Biochemist: The target is a bacteriocin from a Lachnospiraceae bacterium: MSEEKKVLNNEELASANGGYGEGSGFYMTVGNCNGSYLALRPQPLWDQYNEIARLYPGYQVFTYGAMQNGTGLNGTPCTYRYVNFNGIWGWANASFLY

The starting nanobody is: QVQLVESGGGLVQAGASLRLSCAASGSGLSLSTGSMGWYRQAPGKQRELVAAISSIRDDTNYADSVKGRFTISRDRAKNMVYLQMNSLKPEDTAVYYCNFNIEGGDPTSQSWGQGTQVTVSS

Backbone model:
């Protein structure tokens, strides 16, 4: 079964590379979220009840670069980035990461 | 504390056009990070989404019943959102509410205007 956990260190991660070392990712900073936080979510979908972590402006999150189109506020199209904060992986609205 | 004030409603004949406006204001306001939208509620019915626009990318979402007739747009400098309503039908009769919502927060973090009545006579 040679498969390592394909989610985190698979071809997807390599193809999304941040450019710092092979198999490494990069950090992004959480931007202003209208005086609130950017929610980390288990799916690339905005739902007021699916938040798994709160990412406040200025926080650093780690990513290998993966992104996925999904659904944002009021059903609008939204692109999400798969990031790690404090050991928790999830999807965050990419519009608030820089 | 975001405050939303709708305007532009009224009584019109079927086939006419109306443009609704919503002015957003508040202490320390940053509308660039939130989504704005229009909802409507007819008597005896549930409030439903009409159109919404995302804060950063201006991606839009329209109810199927209004696609091709209604257009949402915004003016970020003035903190305004607009709903251009063309080819109005009697079924569009409702109170129209401006909505502001943010990426993170609990269910009570949404802001709503007081509503503006749109009545379309046949």
């Amino acid at each position: 079964m040679s498969e390592e956990k394909k989610v985190l260190n698979n071809e997807e991660l390599a193809s999304a590379n941040g450019g710092y070392g092979e198999g490494s990712g990069f950090y992004m900073t959480v931007g202003n979220c209208n005086g609130s936080y950017l929610a980390l979510r288990p799916q690339p979908l905005w739902d007021q009840y699916n938040e798994i972590a709160r990412l406040y402006p200025g926080y650093q999150v780690f990513t290998y670069g993966a992104m996925q189109n999904g659904t944002g506020l009021n059903g609008t199209p939204c692109t999400y980035r798969y990031v790690n904060f404090n050991g928790i992986w999830g999807w965050a609205n990419a519009s608030f990461l820089y | 504390q975001v405050q939303l004030v709708e305007s532009g409603g009224g009584l019109v004949q079927a086939g006419a056009s109306l443009r609704l406006s919503c002015a957003a204001s508040g202490s320390g306001l940053s509308l660039s990070t939130g989504s704005m939208g229009w909802y409507r509620q007819a008597p005896g019915k549930q409030r439903e989404l009409v159109a919404a626009i995302s804060s950063i990318r201006d991606d839009t979402n329209y109810a199927d019943s209004v696609k091709g007739r209604f257009t949402i747009s915004r003016d970020r400098a003035k903190n305004m959102v607009y709903l251009q309503m063309n080819s109005l039908k009697p079924e569009d009769t409702a109170v129209y509410y401006c909505n502001f919502n943010i990426e993170g927060g609990d269910p009570t973090s949404q802001s709503w205007g007081q509503g503006t009545q749109v009545t379309v006579s046949s």

Structural biologist: Every structure and outcome here is a computed prediction, and none is a measurement.

Biochemist: What does I56Y do in the binder's CDR2?

Structural biologist: Predicted affinity is much lower. Ile56 rests against the target's Ser95 and Phe96, and with tyrosine no reliable binding pose emerges. The larger ring may suit that loop less well.

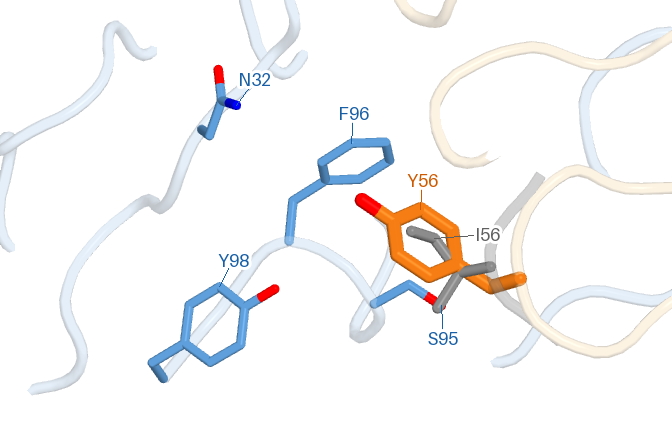
I56Y near target Ser95 and Phe96, with the old side chain gray, the new one orange and target residues blue. The close-ups each come from a single predicted structure, whose polar contacts are dashed; some don't hold up in repeat predictions, and the text doesn't count them.

Biochemist: How about G37S, D59I and G105W, one in each CDR?

Structural biologist: Computed binding goes down sharply, with no dependable pose. Binder Gly37 has no steady contact, Asp59 lies against target Pro77, and Gly105's backbone hydrogen-bonds to target Tyr37 and Glu51. Tryptophan may crowd that close approach, but the edits cannot be separated.

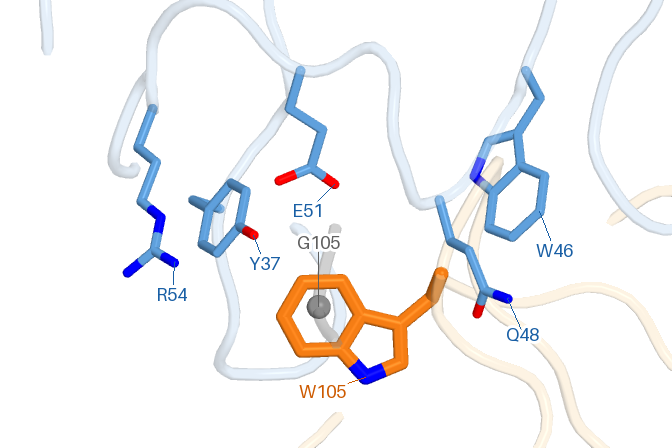
G105W overlaid on the earlier pose, near target Tyr37, Trp46 and Glu51.

Biochemist: And T60E in CDR2, with E103T and G104N in CDR3?

Structural biologist: The predicted effect is strongly negative, and the binder's placement becomes uncertain. Its Thr60 only grazes the target, but Glu103 forms a salt bridge with target Arg41, and Gly104's backbone bonds to target Ser36 and Tyr37. Losing the charge or glycine's flexibility could each matter.

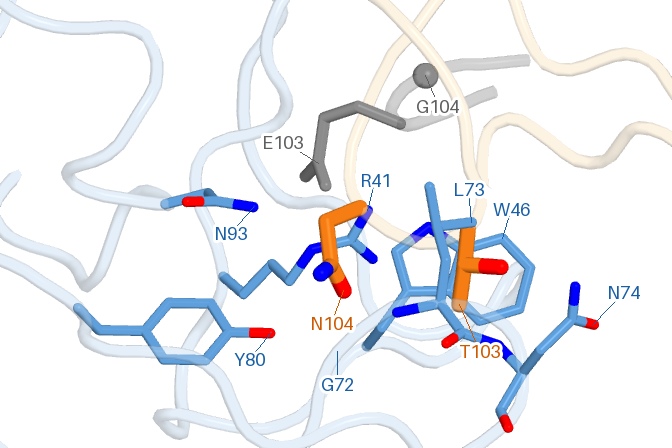
E103T and G104N overlaid on the earlier pose, near target Arg41, Trp46 and Leu73.

Biochemist: What about P107A in CDR3?

Structural biologist: Predicted affinity is essentially unchanged. Proline packs against target Gln48 and Tyr49, while alanine makes a backbone hydrogen bond to Gln48, apparently an even trade. The starting sequence remains the best design so far.

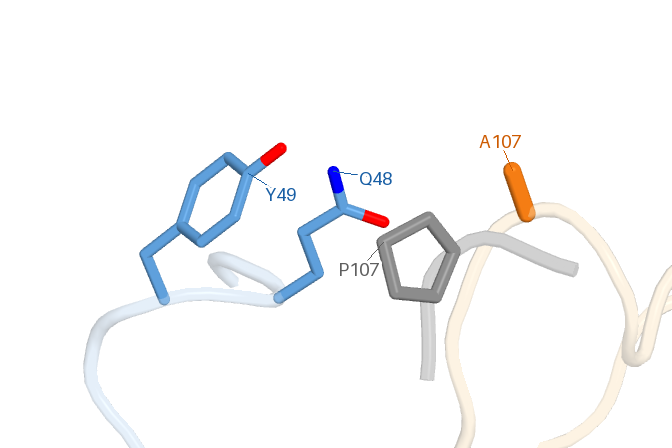
P107A beside target Gln48 and Tyr49.

Biochemist: What happens with S35T in CDR1, plus F100S and E103L in CDR3?

Structural biologist: They are predicted to diminish binding greatly, leaving no convincing pose. Binder Ser35 touches target Leu73 and hydrogen-bonds to Asn74, while Phe100 only brushes target Asn34. Leucine cannot keep Glu103's salt bridge, though that is only one possible cause.

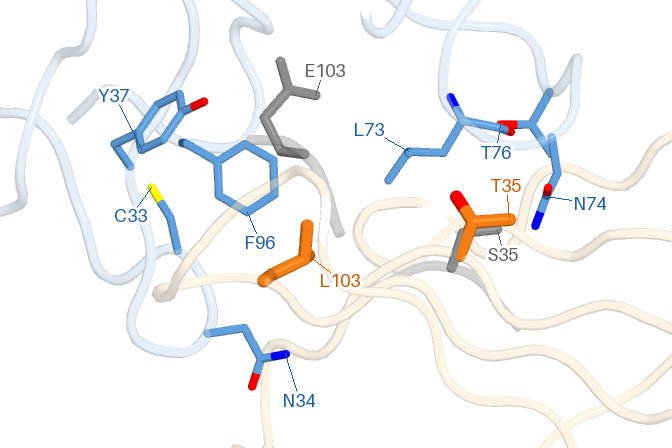
E103L and S35T overlaid on the earlier pose, near target Leu73, Asn74 and Phe96.

Biochemist: And D106F in CDR3?

Structural biologist: Computed binding goes up. Asp106 has no stable partner, whereas phenylalanine packs against target Tyr37 and Arg54 and bonds to Tyr37 through its backbone. An aromatic ring plausibly suits those flat side chains. Elsewhere, binder Asn101 gains a hydrogen bond to target Asn74, Glu103 gains one to target Ala39's backbone, and Ser109 meets target Trp46. D106F is carried forward.

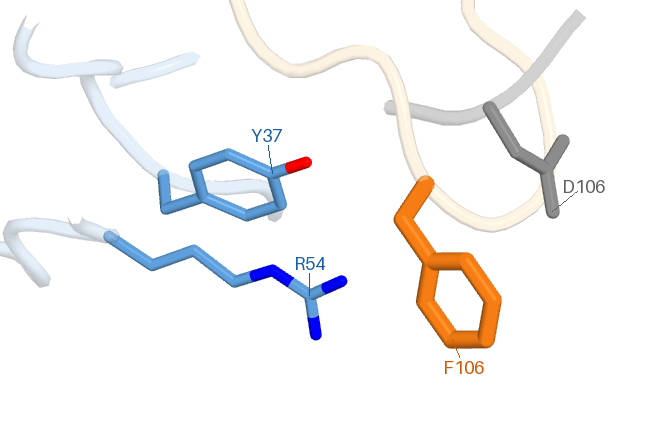
D106F beside target Tyr37 and Arg54.

Biochemist: From there, what do I56Y and R57Y in CDR2 do alongside F106I?

Structural biologist: Predicted affinity is far lower than for the best design so far. Tyr56 still contacts target Ser95 and Phe96, so the ring can fit here. Tyr57 trades arginine's hydrogen bond to target Thr79 for packing against Ser95. Ile106 has no lasting contact, and the gains that accompanied Phe106 vanish. Losing that ring probably contributes, although this design does not isolate it.

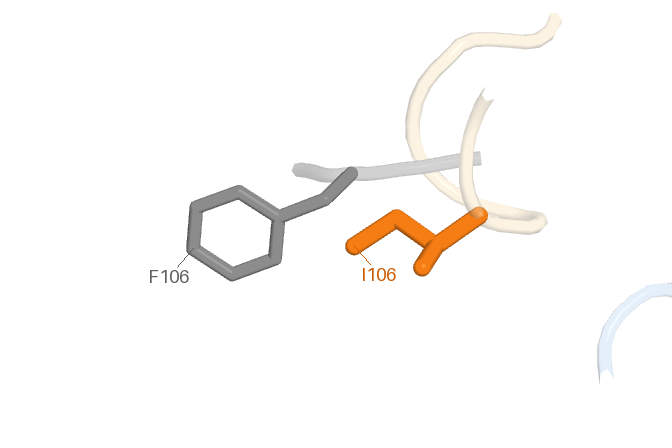
F106I with the old binder overlaid on the new pose and no target residue close enough to draw.

Biochemist: What does G34I do in CDR1?

Structural biologist: Its predicted effect is very negative, and no clear pose remains. Binder Gly34 only skims target Asn34 and Leu73, so the contacts explain little. Isoleucine may lack room or distort the loop.

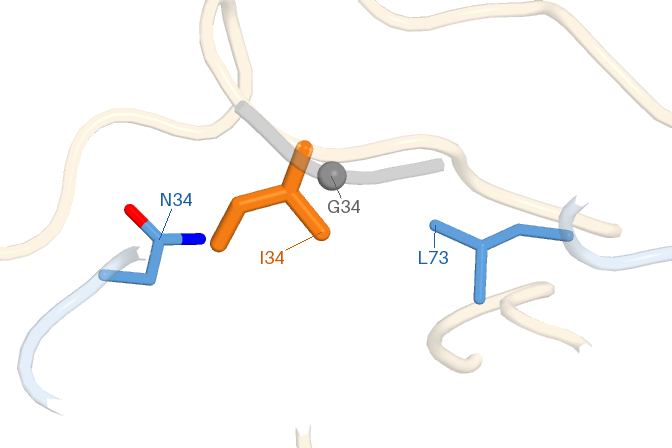
G34I overlaid on the earlier pose, near target Asn34 and Leu73.

Biochemist: How does A52Y in CDR2 fare?

Structural biologist: Computed binding goes down steeply. Alanine's methyl group sits against target Asn74, and with tyrosine the binder cannot be placed reliably. That suggests a space too tight for a ring.

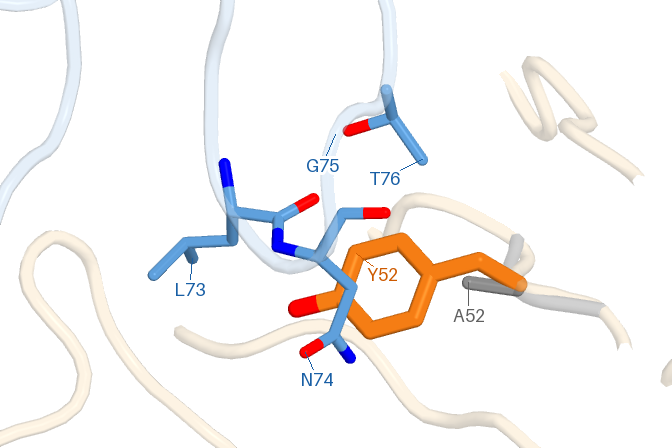
A52Y overlaid on the earlier pose, near target Leu73, Asn74 and Thr76.

Biochemist: And S35R in CDR1?

Structural biologist: It is predicted to diminish binding severely, with no trustworthy pose. Serine's short side chain fits against target Leu73 while hydrogen-bonding to Asn74. Long, charged arginine probably cannot match that geometry.

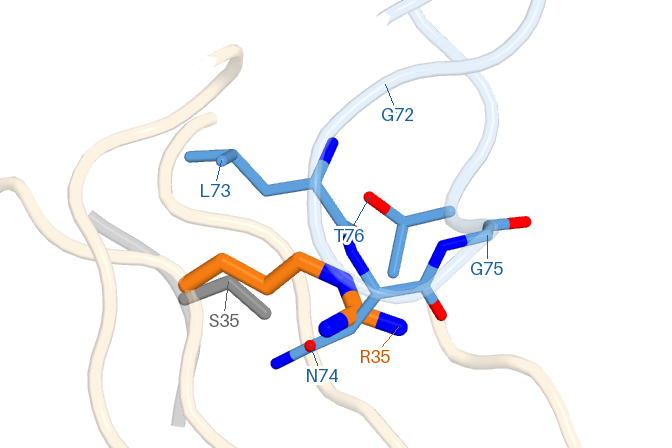
S35R overlaid on the earlier pose, near target Leu73 and Asn74.

Biochemist: What about G105D in CDR3?

Structural biologist: Predicted affinity is much lower. Gly105's backbone bonds to target Tyr37 and Glu51 disappear. Aspartate instead contacts the target's Leu38, Phe96 and Trp46 and forms a salt bridge with Arg41, all partners of binder Glu103. Glu103 loses Leu38, and binder Asn99 and Asn101 lose their bonds to target Asn74. The new acid seems to pull the loop out of register.

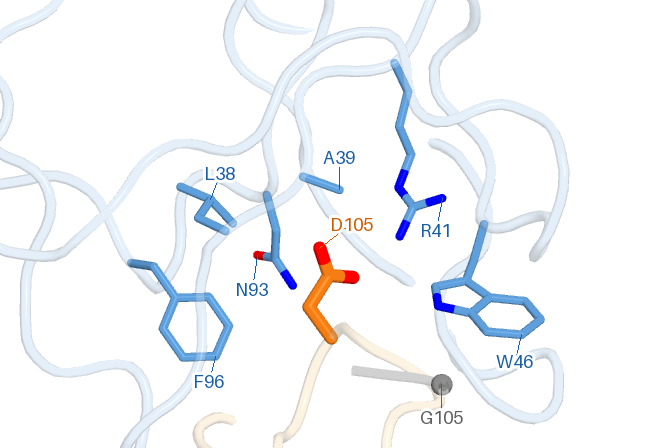
G105D with the old binder overlaid on the new pose, near target Leu38, Arg41, Trp46 and Phe96.

Biochemist: How does N101V in CDR3 fare?

Structural biologist: The predicted effect is positive. Valine keeps asparagine's packing against target Trp46 and Leu73, and packs against Asn74 instead of hydrogen-bonding to it. A compact nonpolar group likely suits the tryptophan and leucine. Binder Ser35 adds packing against Asn74, and Phe106's packing shifts from target Tyr37 to Gln48 and Tyr49, although hydrogen bonds to target Ala39 and Glu51 are lost. N101V joins D106F in the best design so far.

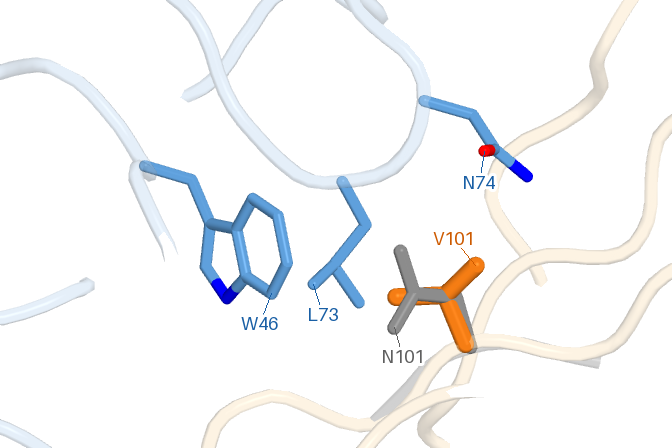
N101V beside target Trp46, Leu73 and Asn74.

Biochemist: What about S30G, R57S and S109G, one in each CDR?

Structural biologist: Together they are predicted to boost binding. Gly30 keeps the backbone bond to target Asn34 but loses serine's packing. Arg57, by now only grazing target Pro77 through Thr79, becomes a serine without steady contact, and Gly109 gives up target Trp46. Binder Thr33 also loses a bond to Asn34's backbone.

Those losses do not explain a gain. However, binder Glu103 regains its bond to target Ala39, and Gly105 adds backbone bonds to target Gln48 and Glu51, so CDR3 may settle better. No single edit can take the credit, and all three are kept.

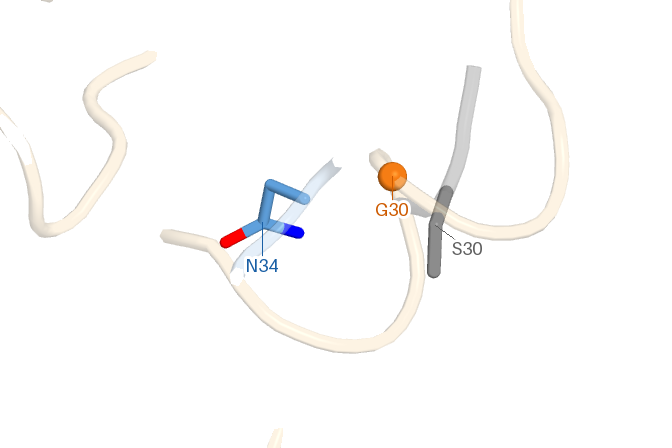
S30G beside target Asn34.

Biochemist: And S35Y in CDR1, with I102S and Q110Y in CDR3?

Structural biologist: Computed binding goes far down, and the pose becomes unreliable. Binder Ser35 nestles against target Leu73 and Asn74, Ile102 touches target Asn34 and bonds through its backbone to Trp46, and Gln110 hardly reaches the target. Crowding at position 35 would agree with S35R, but the other edits may contribute.

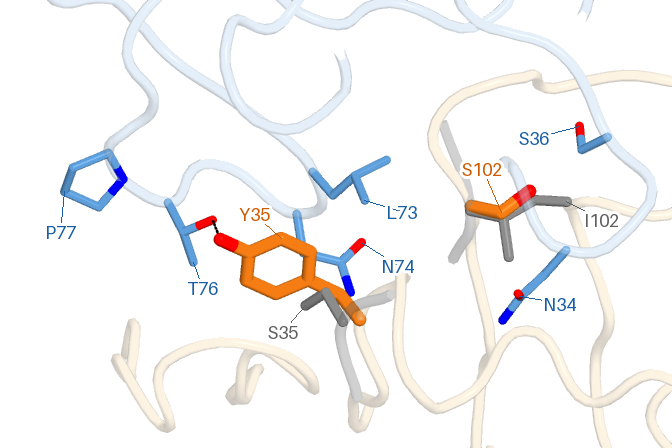
S35Y and I102S near target Asn34, Leu73 and Asn74.

Biochemist: What comes of D59Y in CDR2, with N99G and G105R in CDR3?

Structural biologist: The predicted effect is heavily negative, with no credible pose. Asp59 contacts target Pro77, Asn99 hydrogen-bonds to target Asn74, and Gly105's backbone bonds to target Tyr37, Gln48 and Glu51. Removing the amide or adding bulk at either of the other positions could be responsible.

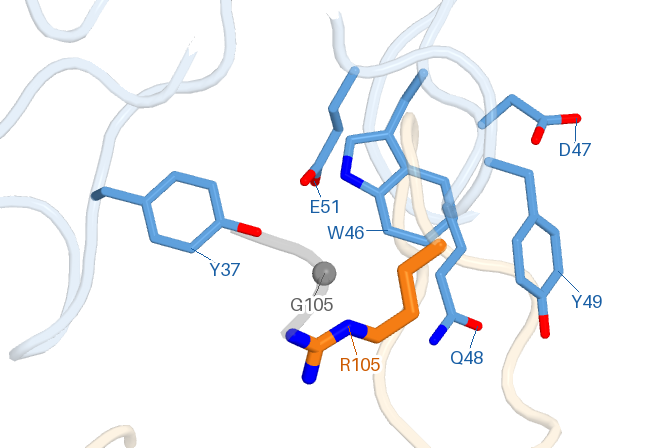
G105R overlaid on the earlier pose, near target Tyr37, Gln48 and Glu51.

Biochemist: What does E103T do alone?

Structural biologist: Predicted affinity is far lower, and the binder has no well-defined placement. Besides its salt bridge to target Arg41, Glu103 packs against target Leu38 and Phe96, bonds to Ala39's backbone, and uses its own backbone to engage Arg41 and Trp46. Short, neutral threonine presumably lacks the necessary reach and charge.

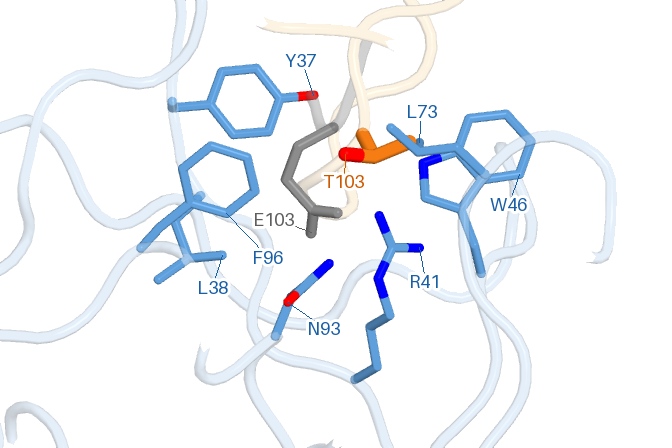
E103T overlaid on the earlier pose, near target Leu38, Arg41, Trp46 and Phe96.

Biochemist: And G105M?

Structural biologist: Computed binding goes down, though less drastically than with aspartate. Methionine keeps the backbone bonds to target Tyr37 and Glu51 and adds packing against Trp46 and Gln48. But the bond to Gln48 disappears, and binder Val101 loses contact with target Asn74. Accommodating a side chain seems to cost more than its packing returns.

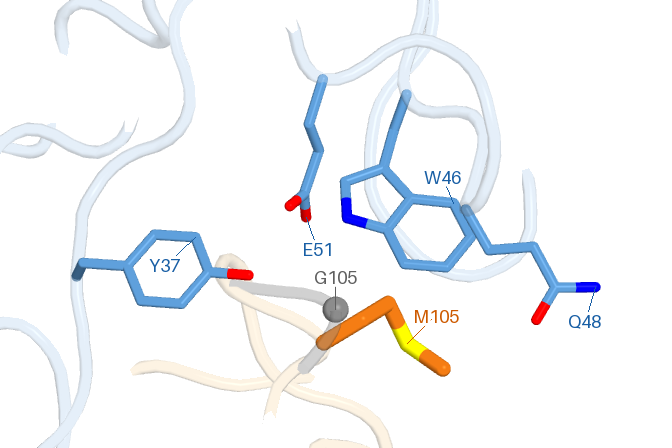
G105M beside target Tyr37, Trp46, Gln48 and Glu51.

Biochemist: How about T33N in CDR1, with E103M and F106T?

Structural biologist: They are predicted to diminish binding greatly, leaving the pose unresolved. Binder Thr33 hydrogen-bonds to target Asn34 and touches Phe96, while Phe106 lies against target Gln48, Tyr49 and Glu51. The design removes both that ring and Glu103's charge, so the blame cannot be apportioned.

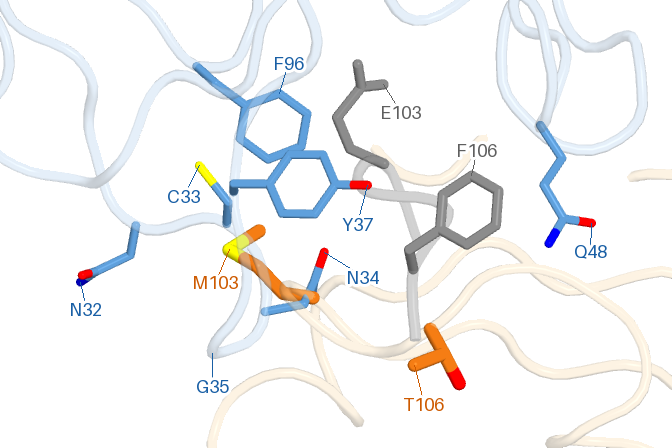
E103M and F106T overlaid on the earlier pose, near target Asn34, Tyr37, Gln48 and Phe96.

Biochemist: Which design is best overall?

Structural biologist: The one carrying S30G, R57S, N101V, D106F and S109G. Its predicted affinity is much higher than the starting nanobody's, and its interface is modelled with confidence.

Its sequence is: QVQLVESGGGLVQAGASLRLSCAASGSGLGLSTGSMGWYRQAPGKQRELVAAISSISDDTNYADSVKGRFTISRDRAKNMVYLQMNSLKPEDTAVYYCNFVIEGGFPTGQSWGQGTQVTVSS

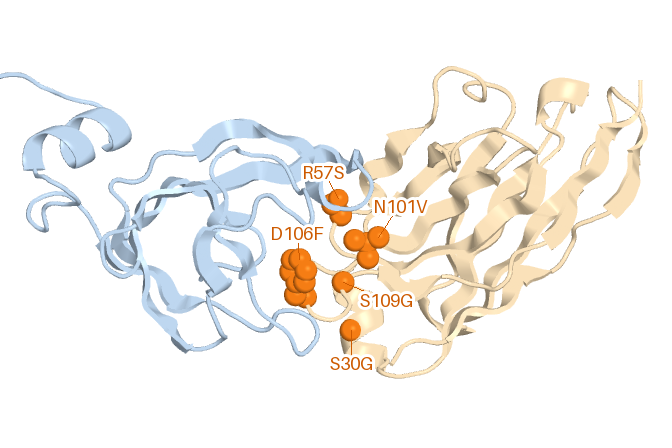
The whole final complex, with the target pale blue, the binder pale orange and side chains that differ from the start as orange spheres.

Biochemist: So what does this target want from a binder?

Structural biologist: The predictions favor a closely fitting CDR3. It has a long, acidic glutamate at 103 facing target Arg41, a compact nonpolar valine at 101 against target Trp46 and Leu73, and an aromatic ring at 106 near target Gln48 and Tyr49. Glycines at 104 and 105 supply backbone hydrogen bonds, though only 105 is varied alone.

They also favor a snug fit around target Asn74, with the binder's small Ser35 and Ala52 beside it and hydrogen bonds from its Asn61, Asn99 and framework Tyr39. Binder Ile56 covers target Ser95 and Phe96, and smaller residues at binder positions 30, 57 and 109 are favored as a group.

In the binder, the predictions disfavor bulk at 34, 35 and 52, tyrosine at 56, replacing Glu103, and adding a side chain at 105, particularly an acid that could compete for target Arg41.